# Tuning an antibody Fv against a four helix bundle protein

The target is a four helix bundle protein: MNHADIEGMTNSRMTNDECQSAESPVYDLEERTAAFAETVIDFVLEIDRGPVTSPLISQLVRSATSVGANYCEADDAESKKDFRHKIGLCRKEARETKYWFRMVVRAMPETKKAARSLWKEANELHLIFSKIRCSCDKA

The starting antibody Fv: VH: QVQLVQSGAEVKKPGSSVKVSCKASGYVDTDYPLSWVRQAPGQGLEWIGGISLLLNTINYNAKFQGRVTITVDKSTTTAYMELSSLRSEDTAVYFCARDPMKGLPSGMAVWGQGTTVTVSS VL: DIQMTQSPSSLSASVGDRVTITCKASQSIGWRLAWYQQKPGKAPKFLIYAADDLDSGVPDRFSGSGSGTDFTLTISSLQPEDFATYFCQQYKRLPLTFGQGTKLEIK

Folding the sequences together gives this model.
């Protein structure tokens, strides 16, 4: 698995239309980040555990679920400054999740196709949170 | 400085549709959400819906769901709001407004001049 | 939906007066409140975001305060150009909702 295969997939909306019926509105990041984490959990549940894969899976799940957890904290922020900080944590965890997908694919090349779709969503979330945080810097 | 310029006033019959345009003058960063808001004569402000191209979402106030469609023509930097099945209570000034924060809806920093829509029999 | 209730609905005051307008949310919105000024026949003008941050170019006689459910707009010394209608607006949850407005009139 090479680095170019992961980075060449951008701008796809992962699973949002397939995981939710056409009747369910998708209008905020709380649901989107939760759905992302759920899909990552499903992905790792199909991976055979071993001395190499168990630590990588643990890190991937931690970072992927932390994106949404930090977004929930941003939504509850008591100030704009605290909101900006929590959005920064969402961005950091989304970036880290991209890294752990690269590691998992290296250890288990057969996961490449499924991991690529999830990597694309992590990349989209990373971009989105980067842009939100930058526009908060105007204050 | 960005200005939002809306299409001209409309007089419509009940049951018809109206399509209001909102064009940014100058450079437009579409990462900033755009909202539509209306104000009936002597009344307050009512959010109709909005679009966030960064999040790839369009959201409508449930009051208007099924009668309103928001679209964007990126090539002309023009947004549209179409309201169908018009009634006399849809008589209002319709505004577009652009958010100061990317992605998520927040305040409405820049407003169009408004478009008066009159629905009369 | 989060309802925004303003008090008073109208207010008469003189140039130089200190004016306070309140806005109450039906549930907590934290800090996500904006204030607008609107003159007849005009679009609303953005005054304050994030409860207490003045938009660029807004005179410092305007101030906002509050958090959670209770918010206040204060004009410390009223000027002739301040006679207008004022709206609060929450942006914690969709649909975005506005207060009913407070009309500030010359006494």
């Amino acid at each position: 698995m090479n680095h170019a295969d992961i980075e060449g997939m951008t701008n796809s909306r992962m699973t949002n239309d397939e995981c939710q019926s056409a009747e369910s509105p998708v209008y905020d990041l709380e649901e989107r980040t939760a759905a992302f984490a759920e899909t990552v959990i499903d992905f790792v549940l199909e991976i055979d555990r071993g001395p190499v894969t168990s630590p990588l899976i643990s890190q991937l799940v931690r970072s992927a679920t932390s994106v949404g957890a930090n977004y929930c904290e941003a939504d509850d922020a008591e100030s704009k400054k605290d909101f900006r900080h929590k959005i920064g944590l969402c961005r950091k965890e989304a970036r880290e999740t991209k890294y752990w997908f690269r590691m998992v694919v290296r250890a288990m090349p057969e996961t490449k196709k499924a991991a690529r779709s999830l990597w694309k969503e992590a990349n989209e979330l990373h971009l989105i949170f980067s842009k939100i945080r930058c526009s908060c810097d105007k204050a | 400085q960005v200005q939002l310029v809306q299409s001209g006033a409309e007089v419509k019959k009940p049951g018809s549709s109206v399509k209001v345009s909102c064009k940014a003058s100058g450079y437009v960063d579409t990462d900033y959400p755009l909202s539509w808001v209306r104000q009936a004569p002597g009344q307050g402000l009512e959010w109709i819906g909005g679009i966030s191209l960064l999040l790839n979402t369009i959201n409508y106030n449930a009051k208007f769901q099924g009668r309103v469609t928001i679209t964007v023509d990126k090539s002309t930097t023009t947004a549209y709001m179409e309201l169908s099945s018009l009634r006399s209570e849809d008589t209002a000034v319709y505004f577009c407004a652009r958010d100061p924060m990317k992605g998520l809806p927040s305040g409405m920093a820049v407003w169009g001049q408004g478009t008066t829509v009159t629905v009369s029999s | 939906d989060i309802q925004m209730t303003q008090s008073p609905s109208s207010l008469s005051a003189s140039v130089g007066d200190r004016v306070t307008i309140t806005c109450k949310a039906s549930q907590s919105i934290g800090w996500r409140l904006a204030w607008y000024q609107q003159k007849p026949g005009k679009a609303p003008k953005f005054l304050i975001y994030a409860a207490d941050d003045l938009d660029s170019g807004v005179p410092d006689r305007f101030s906002g305060s509050g958090s959670g459910t209770d918010f206040t707009l204060t004009i410390s010394s009223l000027q002739p150009e301040d006679f207008a209608t004022y709206f609060c607006q929450q942006y914690k949850r969709l649909p975005l909702t506005f207060g009913q407005g407070t009309k500030l009139e010359i006494k």

Antibody residues carry a VH or VL label and are numbered sequentially along each chain, not by an antibody scheme. Residues without either label belong to the target. Every structure and outcome here is computed, by predicting the complex and assessing its interface, and none is measured.

The site has two sides. VH covers a largely hydrophobic surface of Y27, L29, I128 and I132, edged by K131 and S135. VL meets the stretch from A74 to F83, which includes the charged D75, E78 and K80. Each round mutates the working design, meaning the best design so far.

## The VH loops and their VL neighbours

Round 1 tries VH Y32W + VH N56H + VL R32N. VH Y32 has no steady contact and VH N56 grazes R13, while VL R32 forms a salt bridge with D75, hydrogen-bonds to the A74 backbone and rests against F83. Predicted affinity falls far below that of the starting design. No reliable pose emerges, so the loss of the arginine's contacts is only a plausible cause.

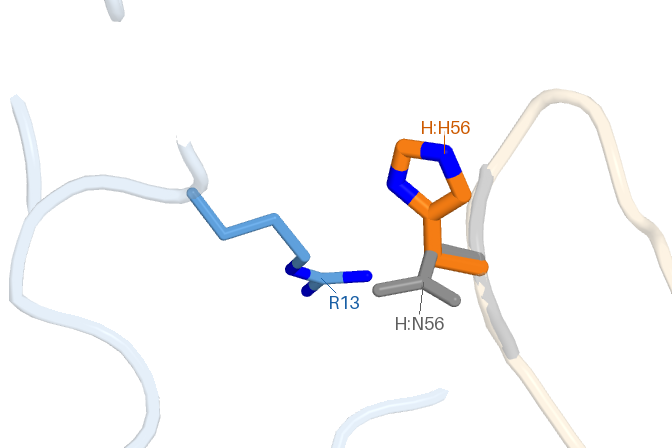
VH N56H near target R13, with the variant laid onto the earlier pose, the old side chain gray, the new one orange and target residues blue. The close-ups each come from a single predicted structure, whose polar contacts are dashed; some don't hold up in repeat predictions, and the text doesn't count them.

Round 2 makes VH K102P, replacing a lysine that lies against K131 and S135 and makes a backbone hydrogen bond to S135. Introducing it decreases predicted affinity. The hydrogen bond survives, but the packing goes, and the Fv shifts so that VH L104 leaves I132. New contacts with M14 and E23 apparently do not compensate.

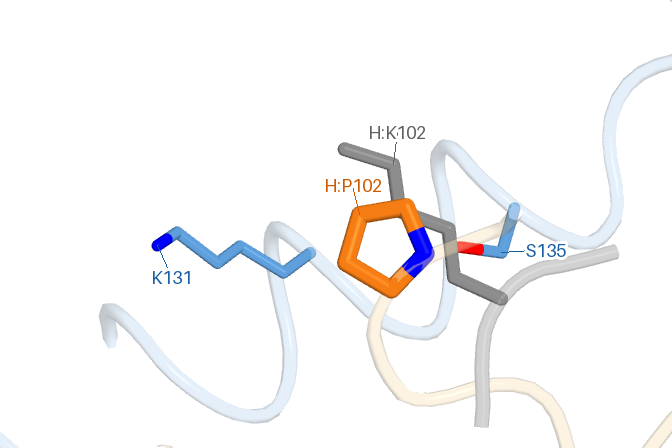
VH K102P beside target K131 and S135.

Round 3 makes VH T57A, where the threonine only brushes R13 and Y27. Swapped into the working design, it boosts modelled binding and is carried forward. The pose adjusts and the alanine settles against Y27, suggesting that a small, unbranched side chain lets this loop approach the ring.

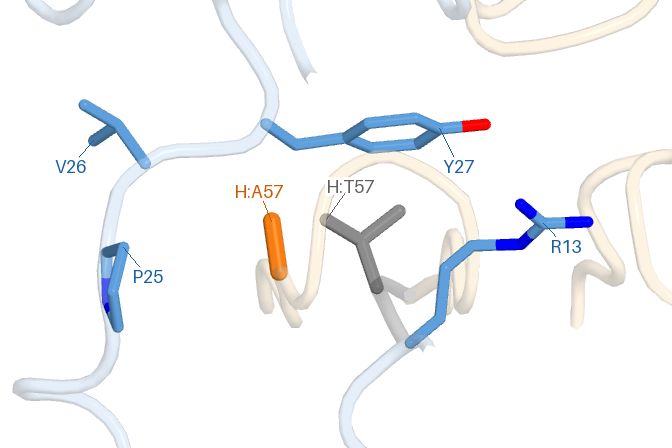
VH T57A with target R13, P25, V26 and Y27.

Round 4 pairs VH L55I + VH K102P. The leucine touches Y27, L29 and I128 and makes a backbone hydrogen bond to target R32, while the lysine still holds K131 and S135. The bottom line is poorer predicted binding. Isoleucine keeps all but the Y27 contact, and proline keeps the packing but loses the S135 hydrogen bond. Round 2 makes proline the likelier culprit.

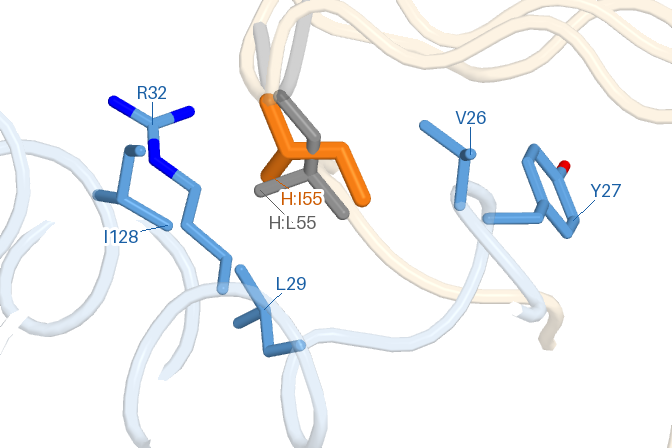
VH L55I with target V26, Y27, L29, R32 and I128, the old binder laid onto the new pose.

Round 5 combines VH L55I + VH S106G + VL Y49R. The leucine sits as before, the serine has no regular partner, and the tyrosine skims K80, K138 and A139. Computed affinity improves over the working design, and all three mutations stay. Isoleucine again gives up Y27. The arginine reaches the terminal A139, touching it and hydrogen-bonding to its backbone, which may outweigh repulsion from nearby K80. No mutation can be credited separately.

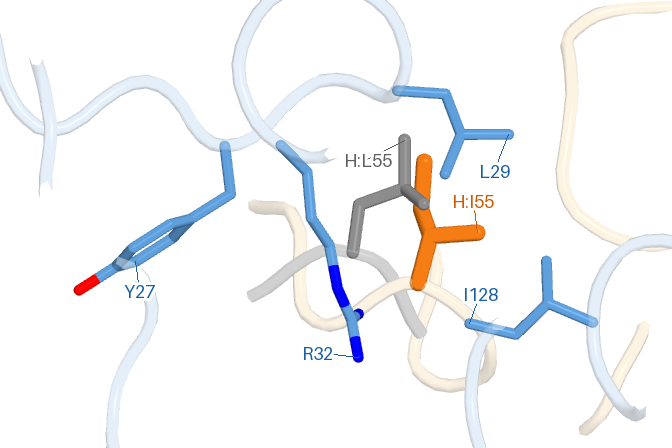
VH L55I with target Y27, L29, R32 and I128.

## The I128 patch and the K80 edge

Round 6 tries VH L54F + VH I55L. VH L54 lies against I128 and K131, while VH I55 touches L29 and I128 and keeps the backbone bond to target R32. Introducing the pair sharply decreases predicted affinity. Phenylalanine retains both partners, but the new leucine trades L29 and the hydrogen bond for Y27. The bulkier ring may push the loop out of place.

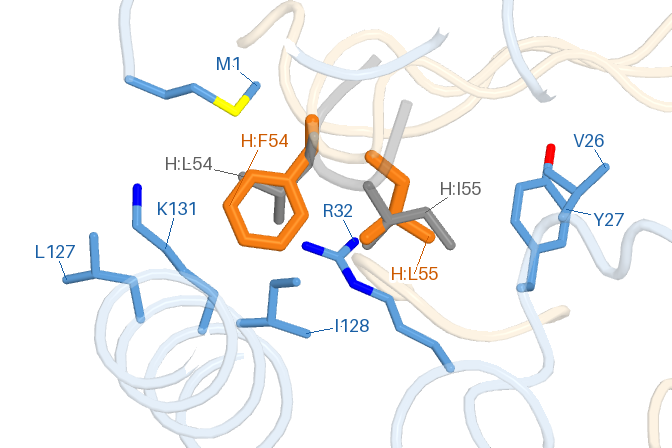
VH L54F + VH I55L with target residues including Y27, R32, I128 and K131, the old binder laid onto the new pose.

Round 7 makes VL R49S + VL A50L, where the arginine holds A139 and the alanine touches K80. In the working design, these changes severely impair modelled binding. Serine makes no lasting contact, and although leucine still touches K80, VL W31 no longer does. Lost reach to A139 and crowding around K80 could both contribute.

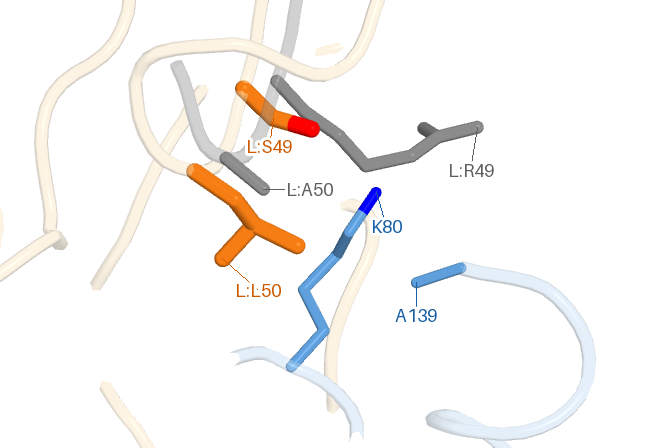
VL R49S + VL A50L with target K80 and A139.

Round 8 combines VH I55L + VH N56L + VH A57V. The isoleucine holds L29, I128 and target R32, the asparagine has no steady partner, and the alanine touches Y27. The net result is poorer predicted binding. Yet VH L55 regains Y27, VH L56 reaches A4 and M9, and VH V57 adds M14. The contacts do not explain this loss.

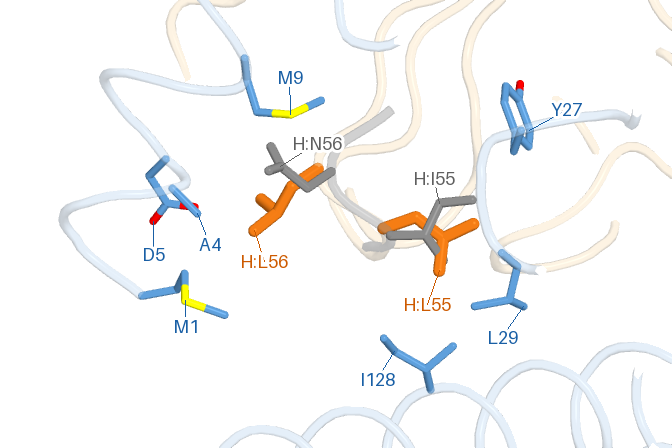
VH I55L + VH N56L with target residues including A4, M9, Y27, L29 and I128, the old binder laid onto the new pose.

## Around K131 and S135

Round 9 pairs VH I55L + VH K102G, changing the isoleucine on L29 and I128 and the lysine on K131 and S135. Predicted affinity is greatly diminished versus the working design. Leucine loses the backbone bond to target R32, glycine scarcely reaches S135, and VH M101 leaves F83. Glycine removes packing surface and may also loosen CDR-H3.

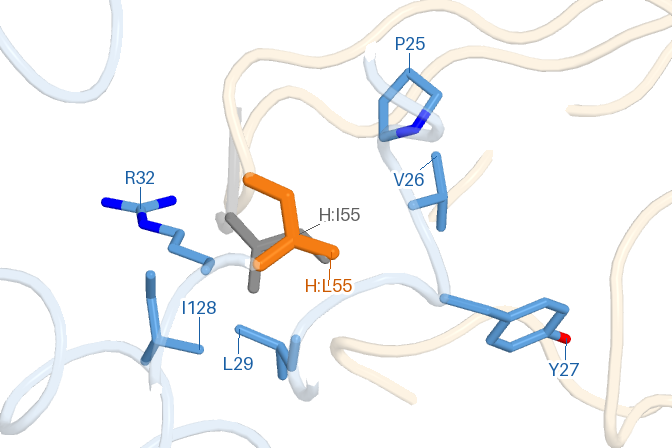
VH I55L with target P25, V26, Y27, L29, R32 and I128.

Round 10 makes VH D99S + VH K102P. The aspartate has no steady target contact, and the lysine has its usual packing and S135 hydrogen bond. Introducing the pair increases predicted affinity, and both are kept. Serine also stays off the target, while proline rests against K131 and S135 without the hydrogen bond. The pose shifts, bringing VH I55 to D28 and letting VH N56 hydrogen-bond to the backbones of S24 and V26.

Compare rounds 2 and 4, where designs with this proline lose. Perhaps serine helps the loop accommodate proline, or removing opposite charges together avoids leaving one unpaired. VH S106G and VL Y49R are now present too, so the cause remains open.

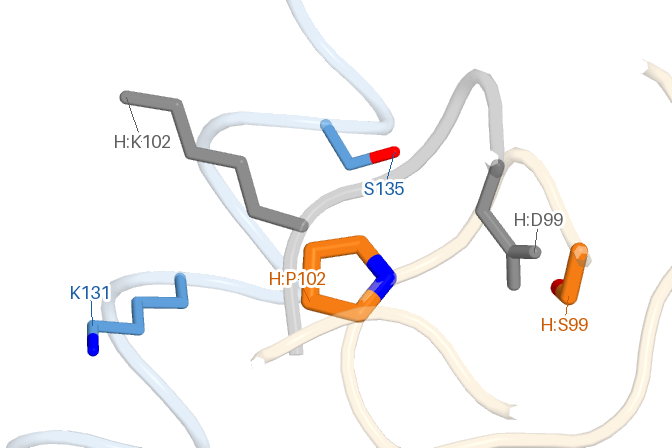
VH D99S + VH K102P with target K131 and S135.

Round 11 tries VH D31L + VH L54W + VH N59D. The aspartate forms a salt bridge with K131, the leucine touches I128 and K131 with a backbone bond to target R32, and the asparagine lies against Y27 and bonds to its backbone. Swapped in together, they badly impair modelled binding. The complex has no dependable pose, though losing a salt bridge while adding bulk beside it is a reasonable suspect.

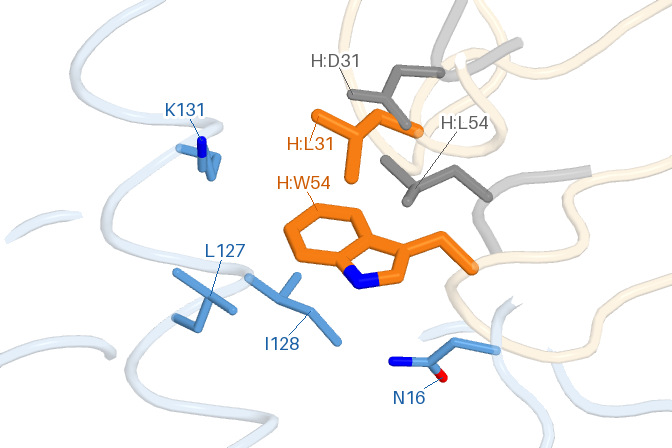
VH D31L + VH L54W with target N16, L127, I128 and K131.

Round 12 pairs VH L54W + VL A50G, changing that same leucine and an alanine that now only grazes K80. The upshot is much poorer predicted binding. Tryptophan keeps the leucine's contacts and adds L127, and glycine gains a backbone hydrogen bond to K80. However, VH N56 loses both its hydrogen bonds and VH I58 leaves P25. As in round 6, a large ring may fit locally while displacing CDR-H2.

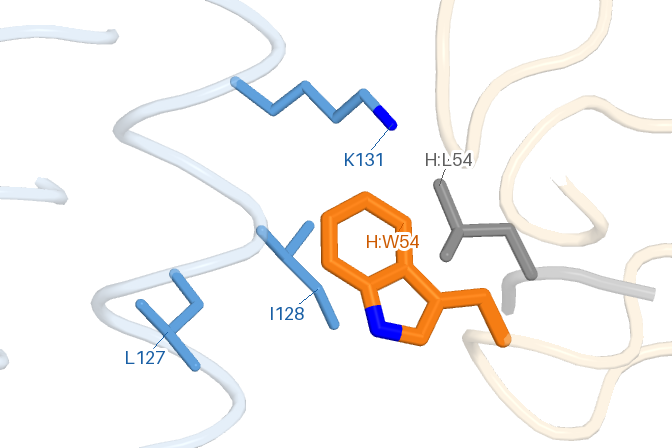
VH L54W with target L127, I128 and K131.

Round 13 makes VH D31G + VL L94Y. The aspartate pairs with K131, and the leucine makes glancing contact with Y27. Computed affinity is diminished versus the working design. Tyrosine now lies against Y27, but glycine contacts nothing, so the added packing probably fails to repay the lost salt bridge.

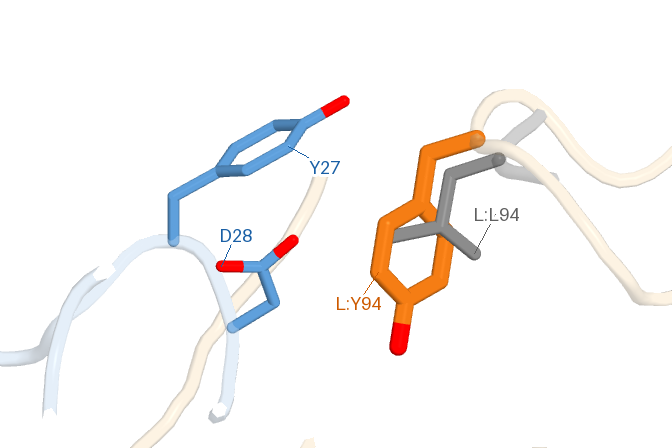
VL L94Y with target Y27 and D28.

## The acidic stretch and the V26 loop

Round 14 combines VH I58V + VH P102E + VL W31I. The isoleucine touches P25, the proline touches K131 and S135, and the tryptophan spans E78, S79, K80 and F83 while hydrogen-bonding to the S79 backbone. Introducing the three greatly decreases predicted affinity. No trustworthy pose results, but isoleucine seems unlikely to replace the broad surface of tryptophan, and its side chain cannot hydrogen-bond.

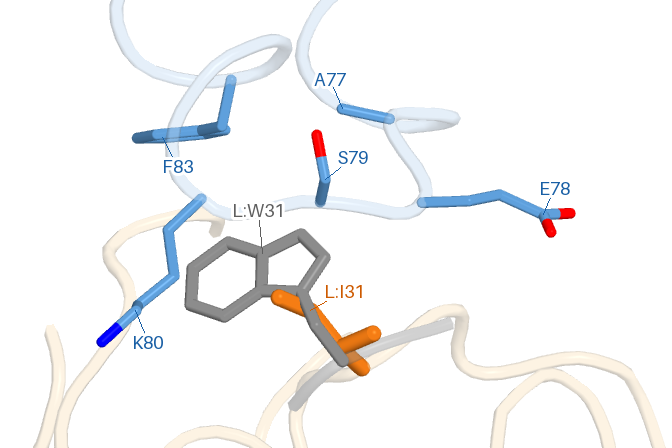
VL W31I with target A77, E78, S79, K80 and F83.

Round 15 tries VL S28F + VL R32L + VL R93Q. The serine brushes E78, both arginines form salt bridges with D75, and VL R93 also pairs with D76. Placed in the working design, these changes strongly impair modelled binding. Phenylalanine meets E78, but neither leucine nor glutamine holds the target. The acidic patch probably needs its positive partners.

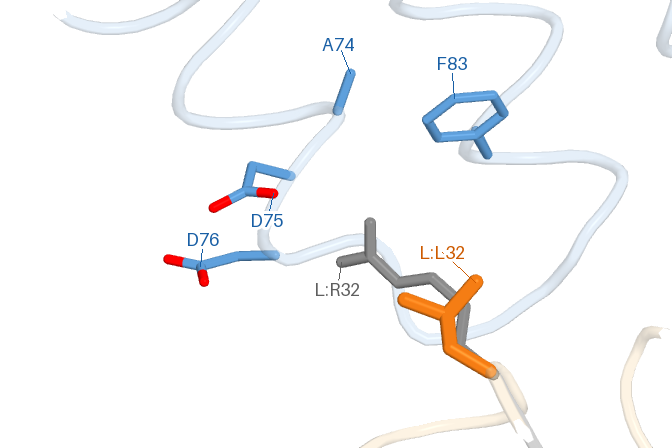
VL R32L with target A74, D75, D76 and F83.

Round 16 makes VH A57Y + VL G30R + VL D53E. The alanine touches V26, the glycine skims E78, and the aspartate pairs with K80. The bottom line is far poorer predicted binding. Arginine adds salt bridges to D76 and E78, and glutamate keeps the one to K80. However, tyrosine sits on D28 instead of V26, and VH N56 loses its hydrogen bonds. Bulk in CDR-H2 may cost more than the new charge pairs return.

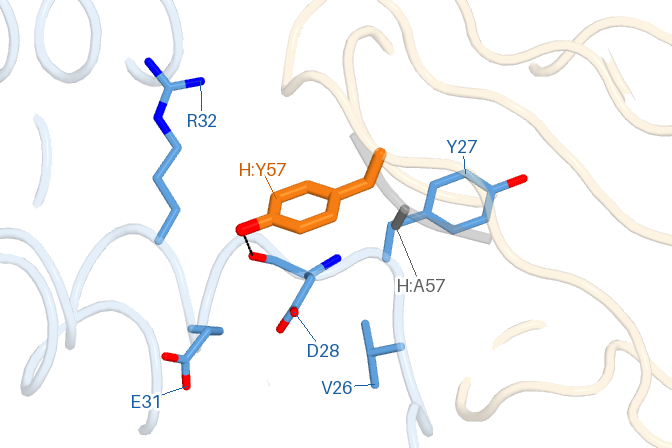
VH A57Y with target V26, Y27, D28, E31 and R32.

## The whole interface

The best design comes from round 10 and carries VH L55I + VH T57A + VH D99S + VH K102P + VH S106G + VL Y49R. It is predicted to bind far better than the starting Fv, with a confidently modelled interface.

Its sequence: VH: QVQLVQSGAEVKKPGSSVKVSCKASGYVDTDYPLSWVRQAPGQGLEWIGGISLLINAINYNAKFQGRVTITVDKSTTTAYMELSSLRSEDTAVYFCARSPMPGLPGGMAVWGQGTTVTVSS VL: DIQMTQSPSSLSASVGDRVTITCKASQSIGWRLAWYQQKPGKAPKFLIRAADDLDSGVPDRFSGSGSGTDFTLTISSLQPEDFATYFCQQYKRLPLTFGQGTKLEIK

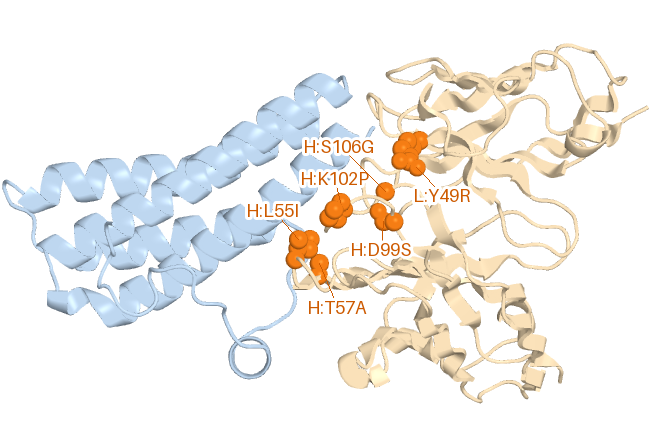
The final complex, with the target pale blue, the binder pale orange and side chains that differ from the start as orange spheres.

On the VH side, the predictions favor medium aliphatic side chains at VH 54, 55 and 104 over L29, I128 and I132. They favor alanine at VH 57, the only gain traced to a single mutation, with VH N56, VH I58 and VH N59 following the target loop from S24 to Y27. VH D31 supplies an acid for K131, and VH M101 covers F83. Proline at VH 102 is favored only alongside VH S99 and the earlier retained mutations.

On the VL side, they favor tryptophan at VL 31 across E78 to K80 and F83, arginines at VL 32 and 93 for the D75 and D76 patch, an acid at VL 53 for K80, and arginine at VL 49 to reach A139.

The predictions disfavor aromatic bulk at VH 54 or 57, removing established salt bridges, and adding peripheral contacts at the expense of CDR-H2's hydrogen bonds. Most of these preferences are inferred from combined mutations, so they are firmer as a pattern than at any one position.